Target, an enoyl-[acyl-carrier-protein] reductase from the Terrabacteria group (possibly one domain of it): MKNYTTVGVSKAAVEALTRYLAVELAEKGIVVNAVSGGAVDTDALTHFPNRDELLADAANRTPAGRIVEAEDLANTVLFLLSKEAQMIRGQTIIVDGGISLLT

Starting binder, a nanobody: EVQLVESGGGLVQTGGSLRLSCTASGSISSFIVMGWYRQVPGTQYELVAGIIQSGRTYYEDSVKGRFTISRDNAKNTLYLQMNSLKPEDTGMYYCAGVRGLIVGPSWGQGTQVTVSS

Co-folded model of the target and the binder:
Amino acid sequence: MKNYTTVGVSKAAVEALTRYLAVELAEKGIVVNAVSGGAVDTDALTHFPNRDELLADAANRTPAGRIVEAEDLANTVLFLLSKEAQMIRGQTIIVDGGISLLT
Amino acid sequence: EVQLVESGGGLVQTGGSLRLSCTASGSISSFIVMGWYRQVPGTQYELVAGIIQSGRTYYEDSVKGRFTISRDNAKNTLYLQMNSLKPEDTGMYYCAGVRGLIVGPSWGQGTQVTVSS
């Protein structure tokens, strides 16, 4: 579980690559963005003996009142791929109910 | 790696119908979003229709009510039913899916749809 530093470095590189590719591919009509679910990994919590308490604590701390689910990210990705989002380019969108703002 | 292969395009008269198919070399359940893009010659690619795993769909305004996207996970196939076709629908149609974080969707090689007056 101590891959957070490697993930953190990879996340920064992903954000930089997203900006670079968005500029490079714009002339071809290709829209490039990234989507992240924040710091809470519900699959990783299944290995903890007190997962129900950890999930309840995460939901309680989340400004939106619940933890993010895969469908939340999928809805955002679908929007970002649509015509309505064509002027959103090179962005990393955090879909986590606001929990990452509290740290 | 999952490869996507489009089929079902062709020449059709205005008002006609076509059904496009997109067959994956692996499980399509790994895609968080799948969709159909089209390119009219001389224009940018546009998302025509999209679908997420829950079955929620997106349609570009010009195709709403005429096109229907669907998926069959058992056959690893994505479909686009295209009814009431117009000459403006002419273009190369691509199946696409998103699995990763930052790389754009996986793309097939496309299938040509030509709608004659």

The site of interest on the target combines leucine-rich helices with a short strand and nearby loops, offering hydrocarbon surface, polar side chains and backbone groups. Residues are numbered sequentially along each chain, not by an antibody scheme. Every structure and every effect on binding here is computed, not measured.

Each candidate carries substitutions in the nanobody and is compared with the template, the best design so far. The first template is the starting binder, which has no reliably predicted position on the target.

Q: Should I52T, in CDR2, be considered a predicted downgrade from the template?

A: No, it is essentially a lateral move. Threonine is smaller than isoleucine and adds a hydroxyl, but neither version settles on the target. The template stays.

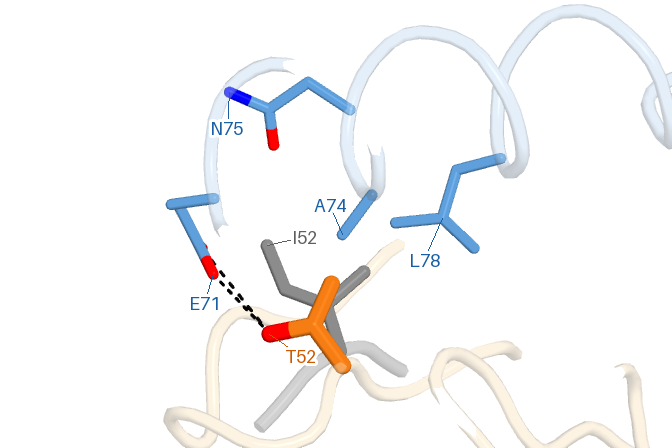
I52T near target Glu71, Ala74, Asn75 and Leu78, with the old side chain in gray, the new one in orange and target residues in blue. Here and below, any dashes link polar atoms that lie close in one sampled model; the description keeps to bonds found in a majority of the models.

Q: Following T57I, also in CDR2, how does the binder compare with the template?

A: It is predicted to bind worse. A small polar side chain becomes hydrophobic, and with no dependable complex, contacts cannot explain the loss.

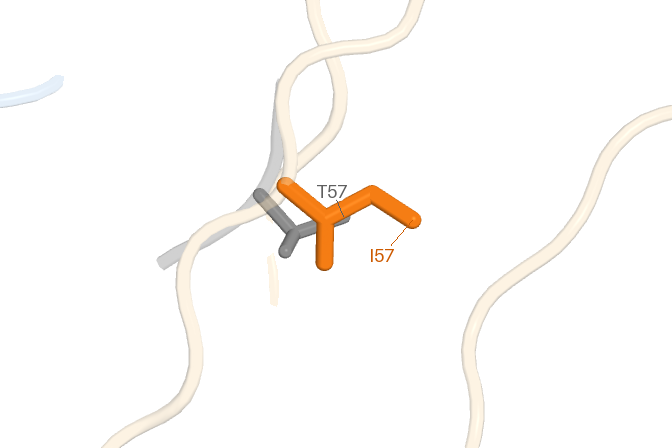
T57I, with no target residue close enough to draw.

Q: Does V33K/R56L, spanning CDR1 and CDR2, bind more tightly than the template?

A: No, less tightly by prediction. The pair adds a positive charge at 33 and removes one at 56. Placement remains uncertain, and the two effects cannot be separated.

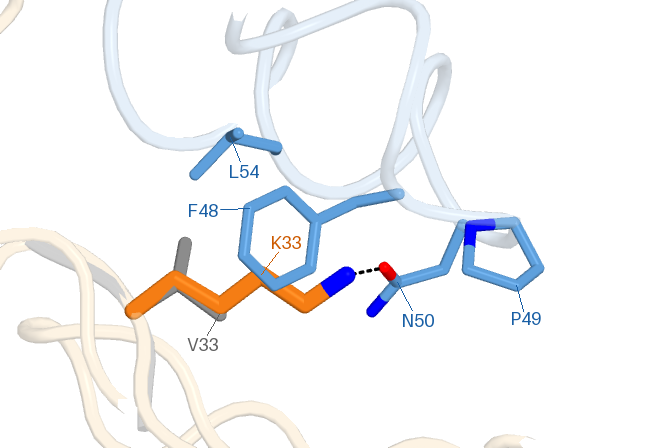
V33K near target Phe48, Pro49, Asn50 and Leu54, with the old binder laid onto the new pose.

Q: Is the conservative CDR1 substitution V33I a step down?

A: Yes, a predicted downgrade. The side chain grows by just one carbon, but no trustworthy structure shows why that matters.

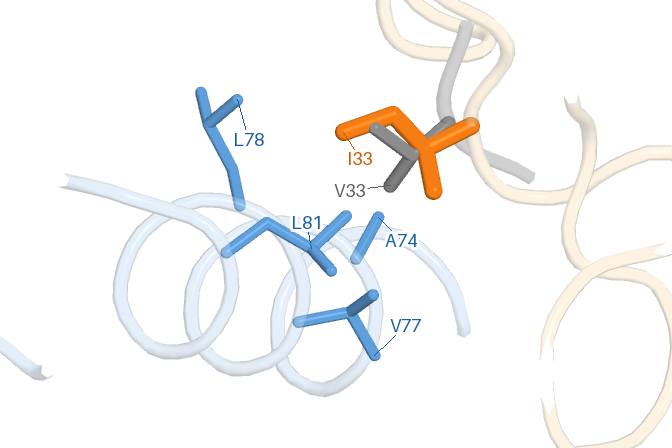
V33I near target Ala74, Val77, Leu78 and Leu81.

Q: How does the binder fare after S54Y in CDR2?

A: Its computed binding is worse than the template's. A large aromatic ring replaces a small serine, and the nanobody still finds no definite position.

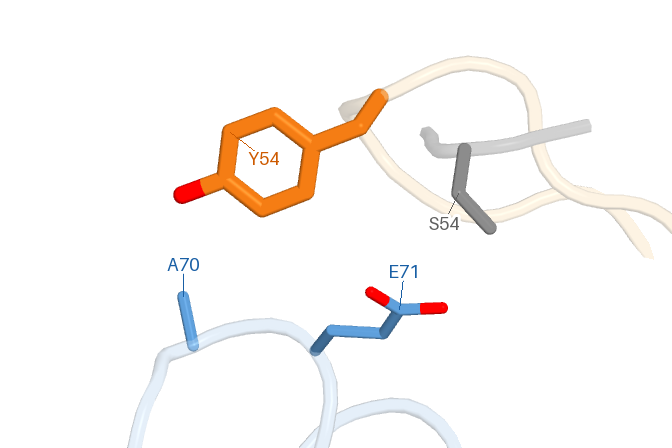
S54Y near target Ala70 and Glu71.

Q: Does the CDR2 pair I52T/Q53R tighten binding?

A: No, it is predicted to bind about as tightly. Adding a positive charge beside Thr52 leaves the placement unresolved, and the starting binder remains the template.

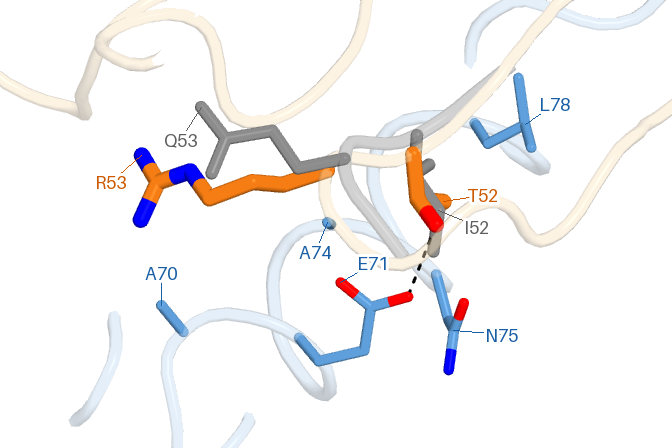
I52T/Q53R near target Ala70, Glu71, Ala74, Asn75 and Leu78.

Q: Should I52N/Y58T, both in CDR2, count as a downgrade?

A: Yes, according to the prediction. An amide replaces a hydrocarbon at 52 and the ring at 58 is lost. Without a settled complex, neither can be blamed individually.

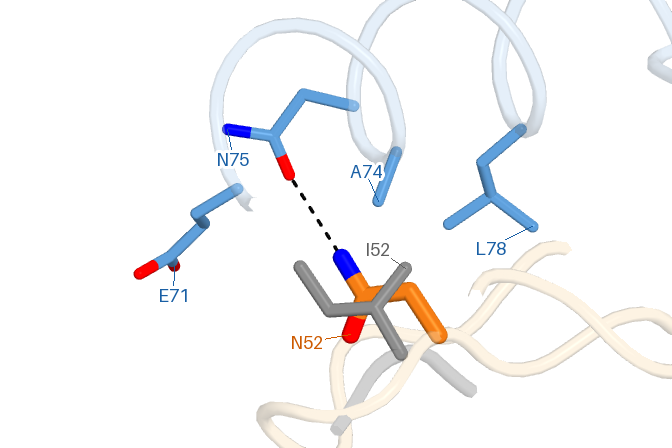
I52N near target Glu71, Ala74, Asn75 and Leu78.

Q: With I32V in CDR1 and I102L in CDR3, how does I32V/I102L compare?

A: It is expected to bind worse than the template. Both positions stay hydrophobic, and there are no reliable contacts to account for the difference.

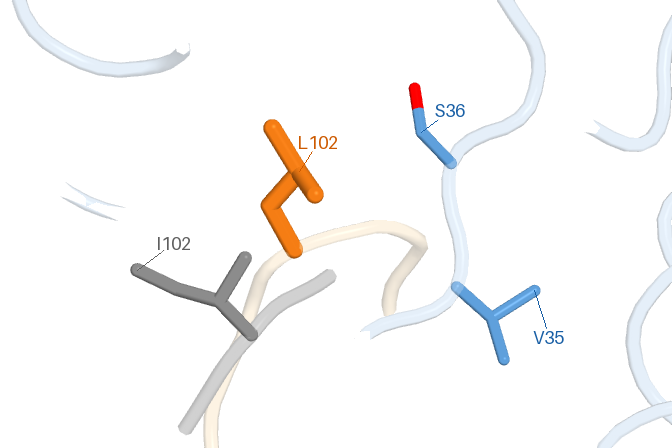
I102L near target Val35 and Ser36, with the old binder laid onto the new pose.

Q: Does G50I, at the start of CDR2, give a tighter binder?

A: No, a weaker one in the model. A branched side chain might crowd a spot that previously had none, though the uncertain placement makes this a guess.

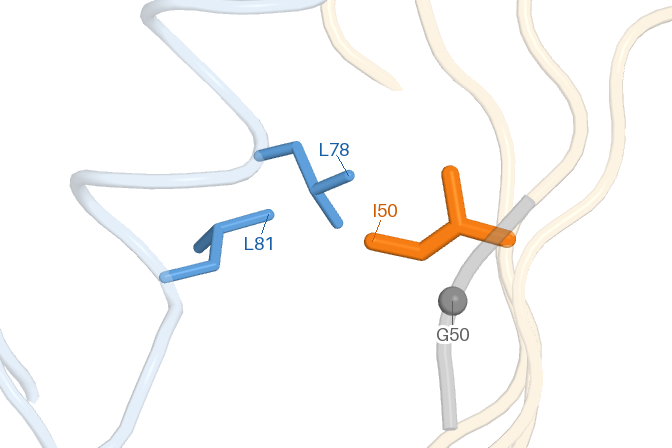
G50I near target Leu78 and Leu81.

Q: Is I52F a downgrade from the template?

A: Yes, a computed downgrade. An aromatic ring at this CDR2 position leaves the binder as unsettled as before, so contacts offer no explanation.

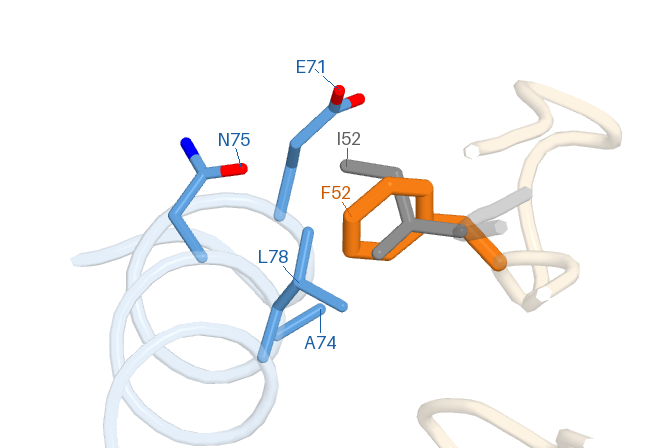
I52F near target Glu71, Ala74, Asn75 and Leu78.

Q: Following I52T/S54G in CDR2, how does binding compare?

A: It is predicted to be better, and this candidate becomes the template. The nanobody now takes a defined position. Its Thr52 hydrogen-bonds to target Glu71 and packs against Glu71 and Ala74, while the backbone of its Gly54 also hydrogen-bonds to Glu71.

Threonine suits a boundary between acidic and nonpolar surface because it offers both a hydroxyl and a methyl. Glycine may let the loop turn so that its backbone reaches the acid. Since I52T alone made little difference, S54G appears necessary for the gain, although it is not tested by itself.

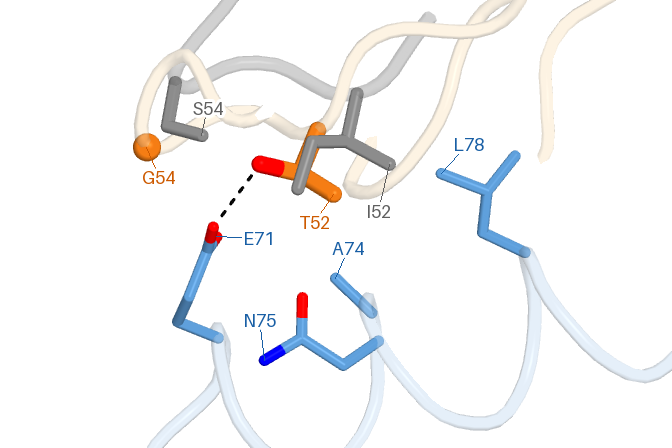
I52T/S54G near target Glu71, Ala74, Asn75 and Leu78.

Q: Does Q53R/Y58R, in CDR2, bind more tightly than this template?

A: No, about as tightly by prediction. Binder residue 53 only grazes target Ala70 and Glu71, whether glutamine or arginine. Tyr58 lay against target Leu78, and Arg58 keeps that contact, adds Ser82 and forms a salt bridge with Glu84.

However, the binder shifts, and its Asp61 ends up near the same glutamate. Repulsion between those acids may offset the salt bridge. The template is unchanged.

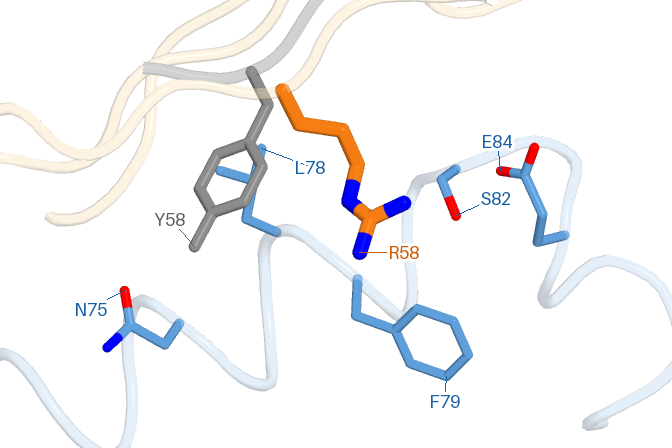
Y58R near target Asn75, Leu78, Phe79, Ser82 and Glu84.

Q: Should V33R/R56S, in CDR1 and CDR2, be considered a downgrade?

A: Yes, a large predicted one. In the template, Val33 nestles against target Ala74, Val77 and Leu78, and Arg56 hydrogen-bonds to target Asn75. The candidate loses its defined position altogether. A long, charged side chain probably fits that nonpolar patch poorly, but serine may also be too short to reach Asn75.

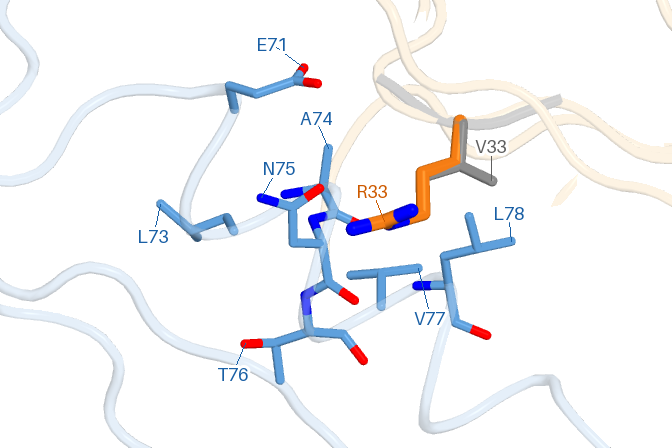
V33R laid onto the earlier design's pose, near target Glu71, Leu73, Ala74, Asn75, Thr76, Val77 and Leu78.

Q: How does the binder compare after R56N/T57I in CDR2?

A: It is modelled to bind better and becomes the template. Asn56 keeps the hydrogen bond that arginine made to target Asn75, using a shorter, neutral side chain. Residue 57 has no persistent target contact before or after. Elsewhere, binder Gln44 now rests against target Gly29, while binder Asp61 comes close to the like-charged Glu84.

T57I alone hurt the starting binder, which makes Asn56 a tempting explanation. That was a different background, though, so the credit belongs to the pair.

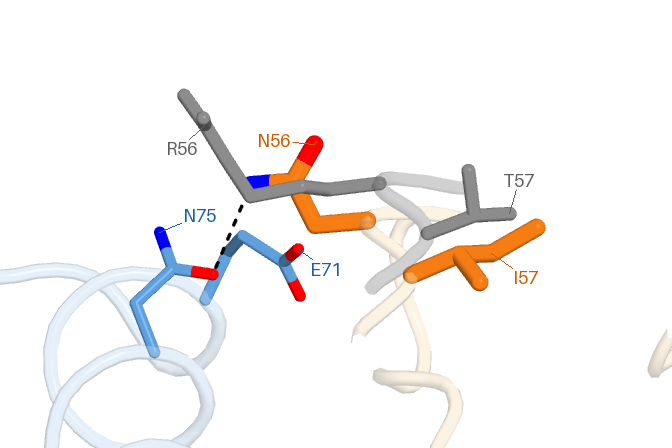
R56N/T57I near target Glu71 and Asn75.

Q: Does the CDR2 candidate T52I/Y58I bind more tightly?

A: No, it is predicted to bind far less tightly. The template's Thr52 hydrogen-bonds to target Glu71 and packs on Ala74 and Leu78. Its Tyr58 lies against Leu78 and Ser82 and hydrogen-bonds to Glu84. With isoleucine at both positions, no reliable complex remains. Losing the hydroxyls that served these glutamates is a plausible cause, though each substitution's share is unknown.

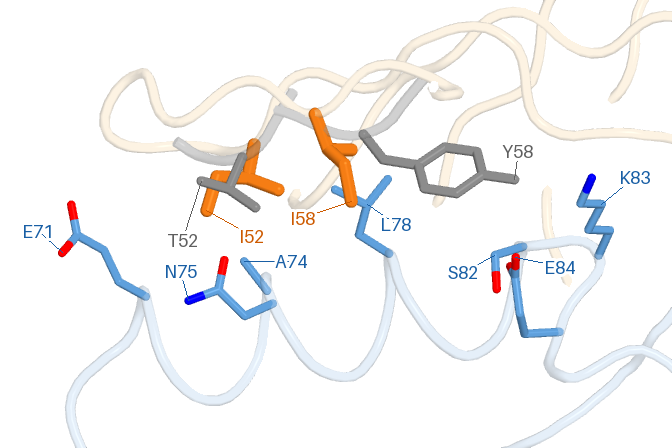
T52I/Y58I near target Glu71, Ala74, Asn75, Leu78, Ser82, Lys83 and Glu84.

Q: Is I102N, in CDR3, a step down from the template?

A: No, it is essentially a lateral move in the prediction. Ile102 has no lasting contact in this template, and Asn102 merely brushes target Val9. A side chain so little engaged can apparently change polarity at little cost. Ile102 is kept.

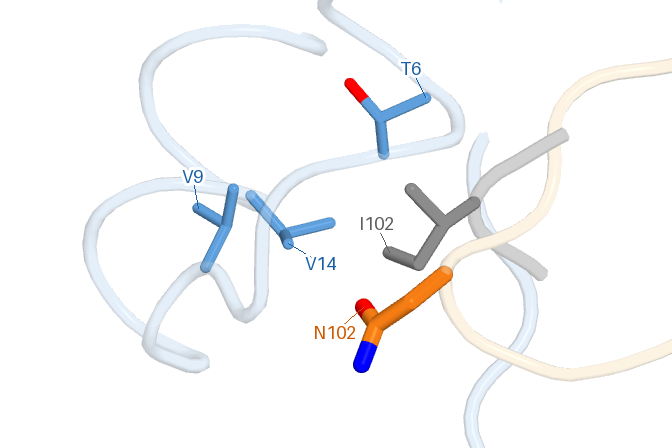
I102N near target Thr6, Val9 and Val14.

Q: Following G104L in CDR3, how does the binder compare?

A: It is predicted to bind far better and becomes the template. Gly104 had no consistent contact, whereas Leu104 packs against target Leu25. Other contacts appear too: binder Ile32 meets target Val77, binder Val98 meets target Leu81, and binder Leu101 forms a backbone-to-backbone hydrogen bond with Val35 in the target's strand.

This substitution is made alone, so it earns the credit. Leucine probably both covers hydrophobic surface and restrains a flexible loop, helping CDR3 lie along the strand.

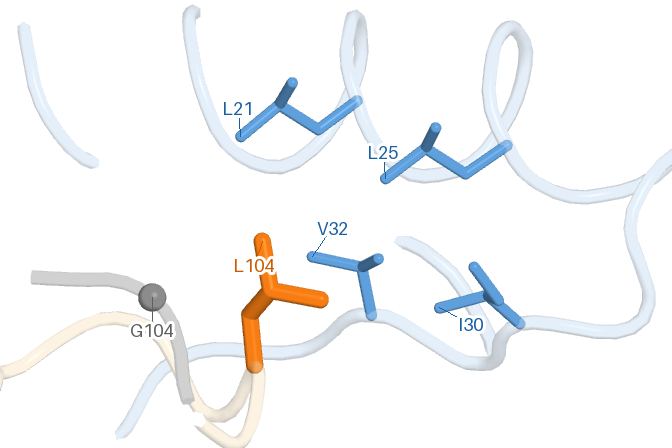
G104L near target Leu21, Leu25, Ile30 and Val32, with the old binder laid onto the new pose.

Q: Does G50P/I51R, in CDR2, bind more tightly than the template?

A: No, less tightly in the model. Gly50 and Ile51 each only skim target Leu78. Pro50 packs against it, while Arg51 makes no sustained contact. Proline may strain the backbone, or arginine may disturb a position that usually faces the nanobody's core. Either could outweigh the added packing, and the template stays.

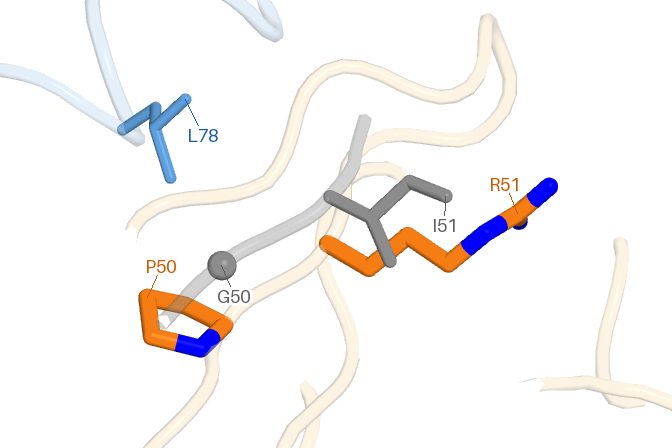
G50P/I51R near target Leu78.

The best design overall carries I52T/S54G/R56N/T57I/G104L. It is predicted to bind far better than the starting nanobody, with moderate confidence in its interface.

Its sequence is: EVQLVESGGGLVQTGGSLRLSCTASGSISSFIVMGWYRQVPGTQYELVAGITQGGNIYYEDSVKGRFTISRDNAKNTLYLQMNSLKPEDTGMYYCAGVRGLIVLPSWGQGTQVTVSS

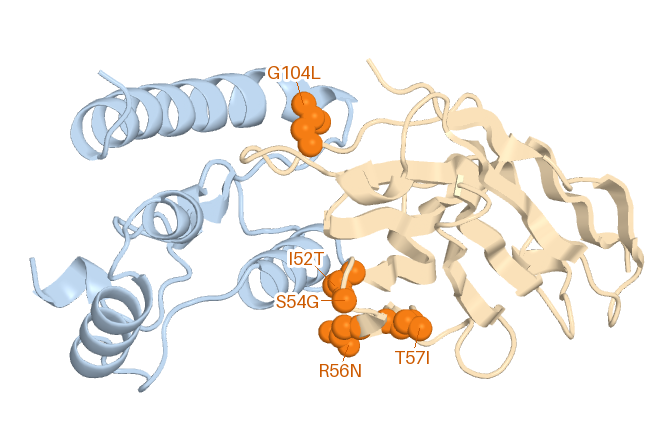
The whole final complex, with the target in pale blue, the binder in pale orange and the side chains that differ from the start as orange spheres.

The predictions favor a binder that covers the target's nonpolar helical patch at Ala74, Val77, Leu78 and Leu81 with hydrophobic side chains, here Ile32, Val33, Leu47, Val98 and Pro105. They also favor a hydrophobic CDR3 running along the target's strand. Binder Leu101 and Val103 form backbone hydrogen bonds with target Val35 and Asn33, respectively, and Val103 also packs into the neighboring surface, including Val77, Leu80 and Leu81. Leu104 covers target Leu25, the clearest single gain. Ile102 now touches target Leu17 and Leu21, so its earlier tolerance of asparagine may no longer hold.

Around that core, the predictions favor hydrogen-bond partners from CDR2: Thr52 and the Gly54 backbone for target Glu71, Asn56 for target Asn75, and Tyr58 for target Glu84, with its ring against Leu78. They disfavor candidates that put a positive charge at binder position 33, added bulk at 50 or 54, or purely hydrocarbon side chains at both 52 and 58. Several of these warnings rest on paired substitutions or uncertain placements, so they are tendencies to test.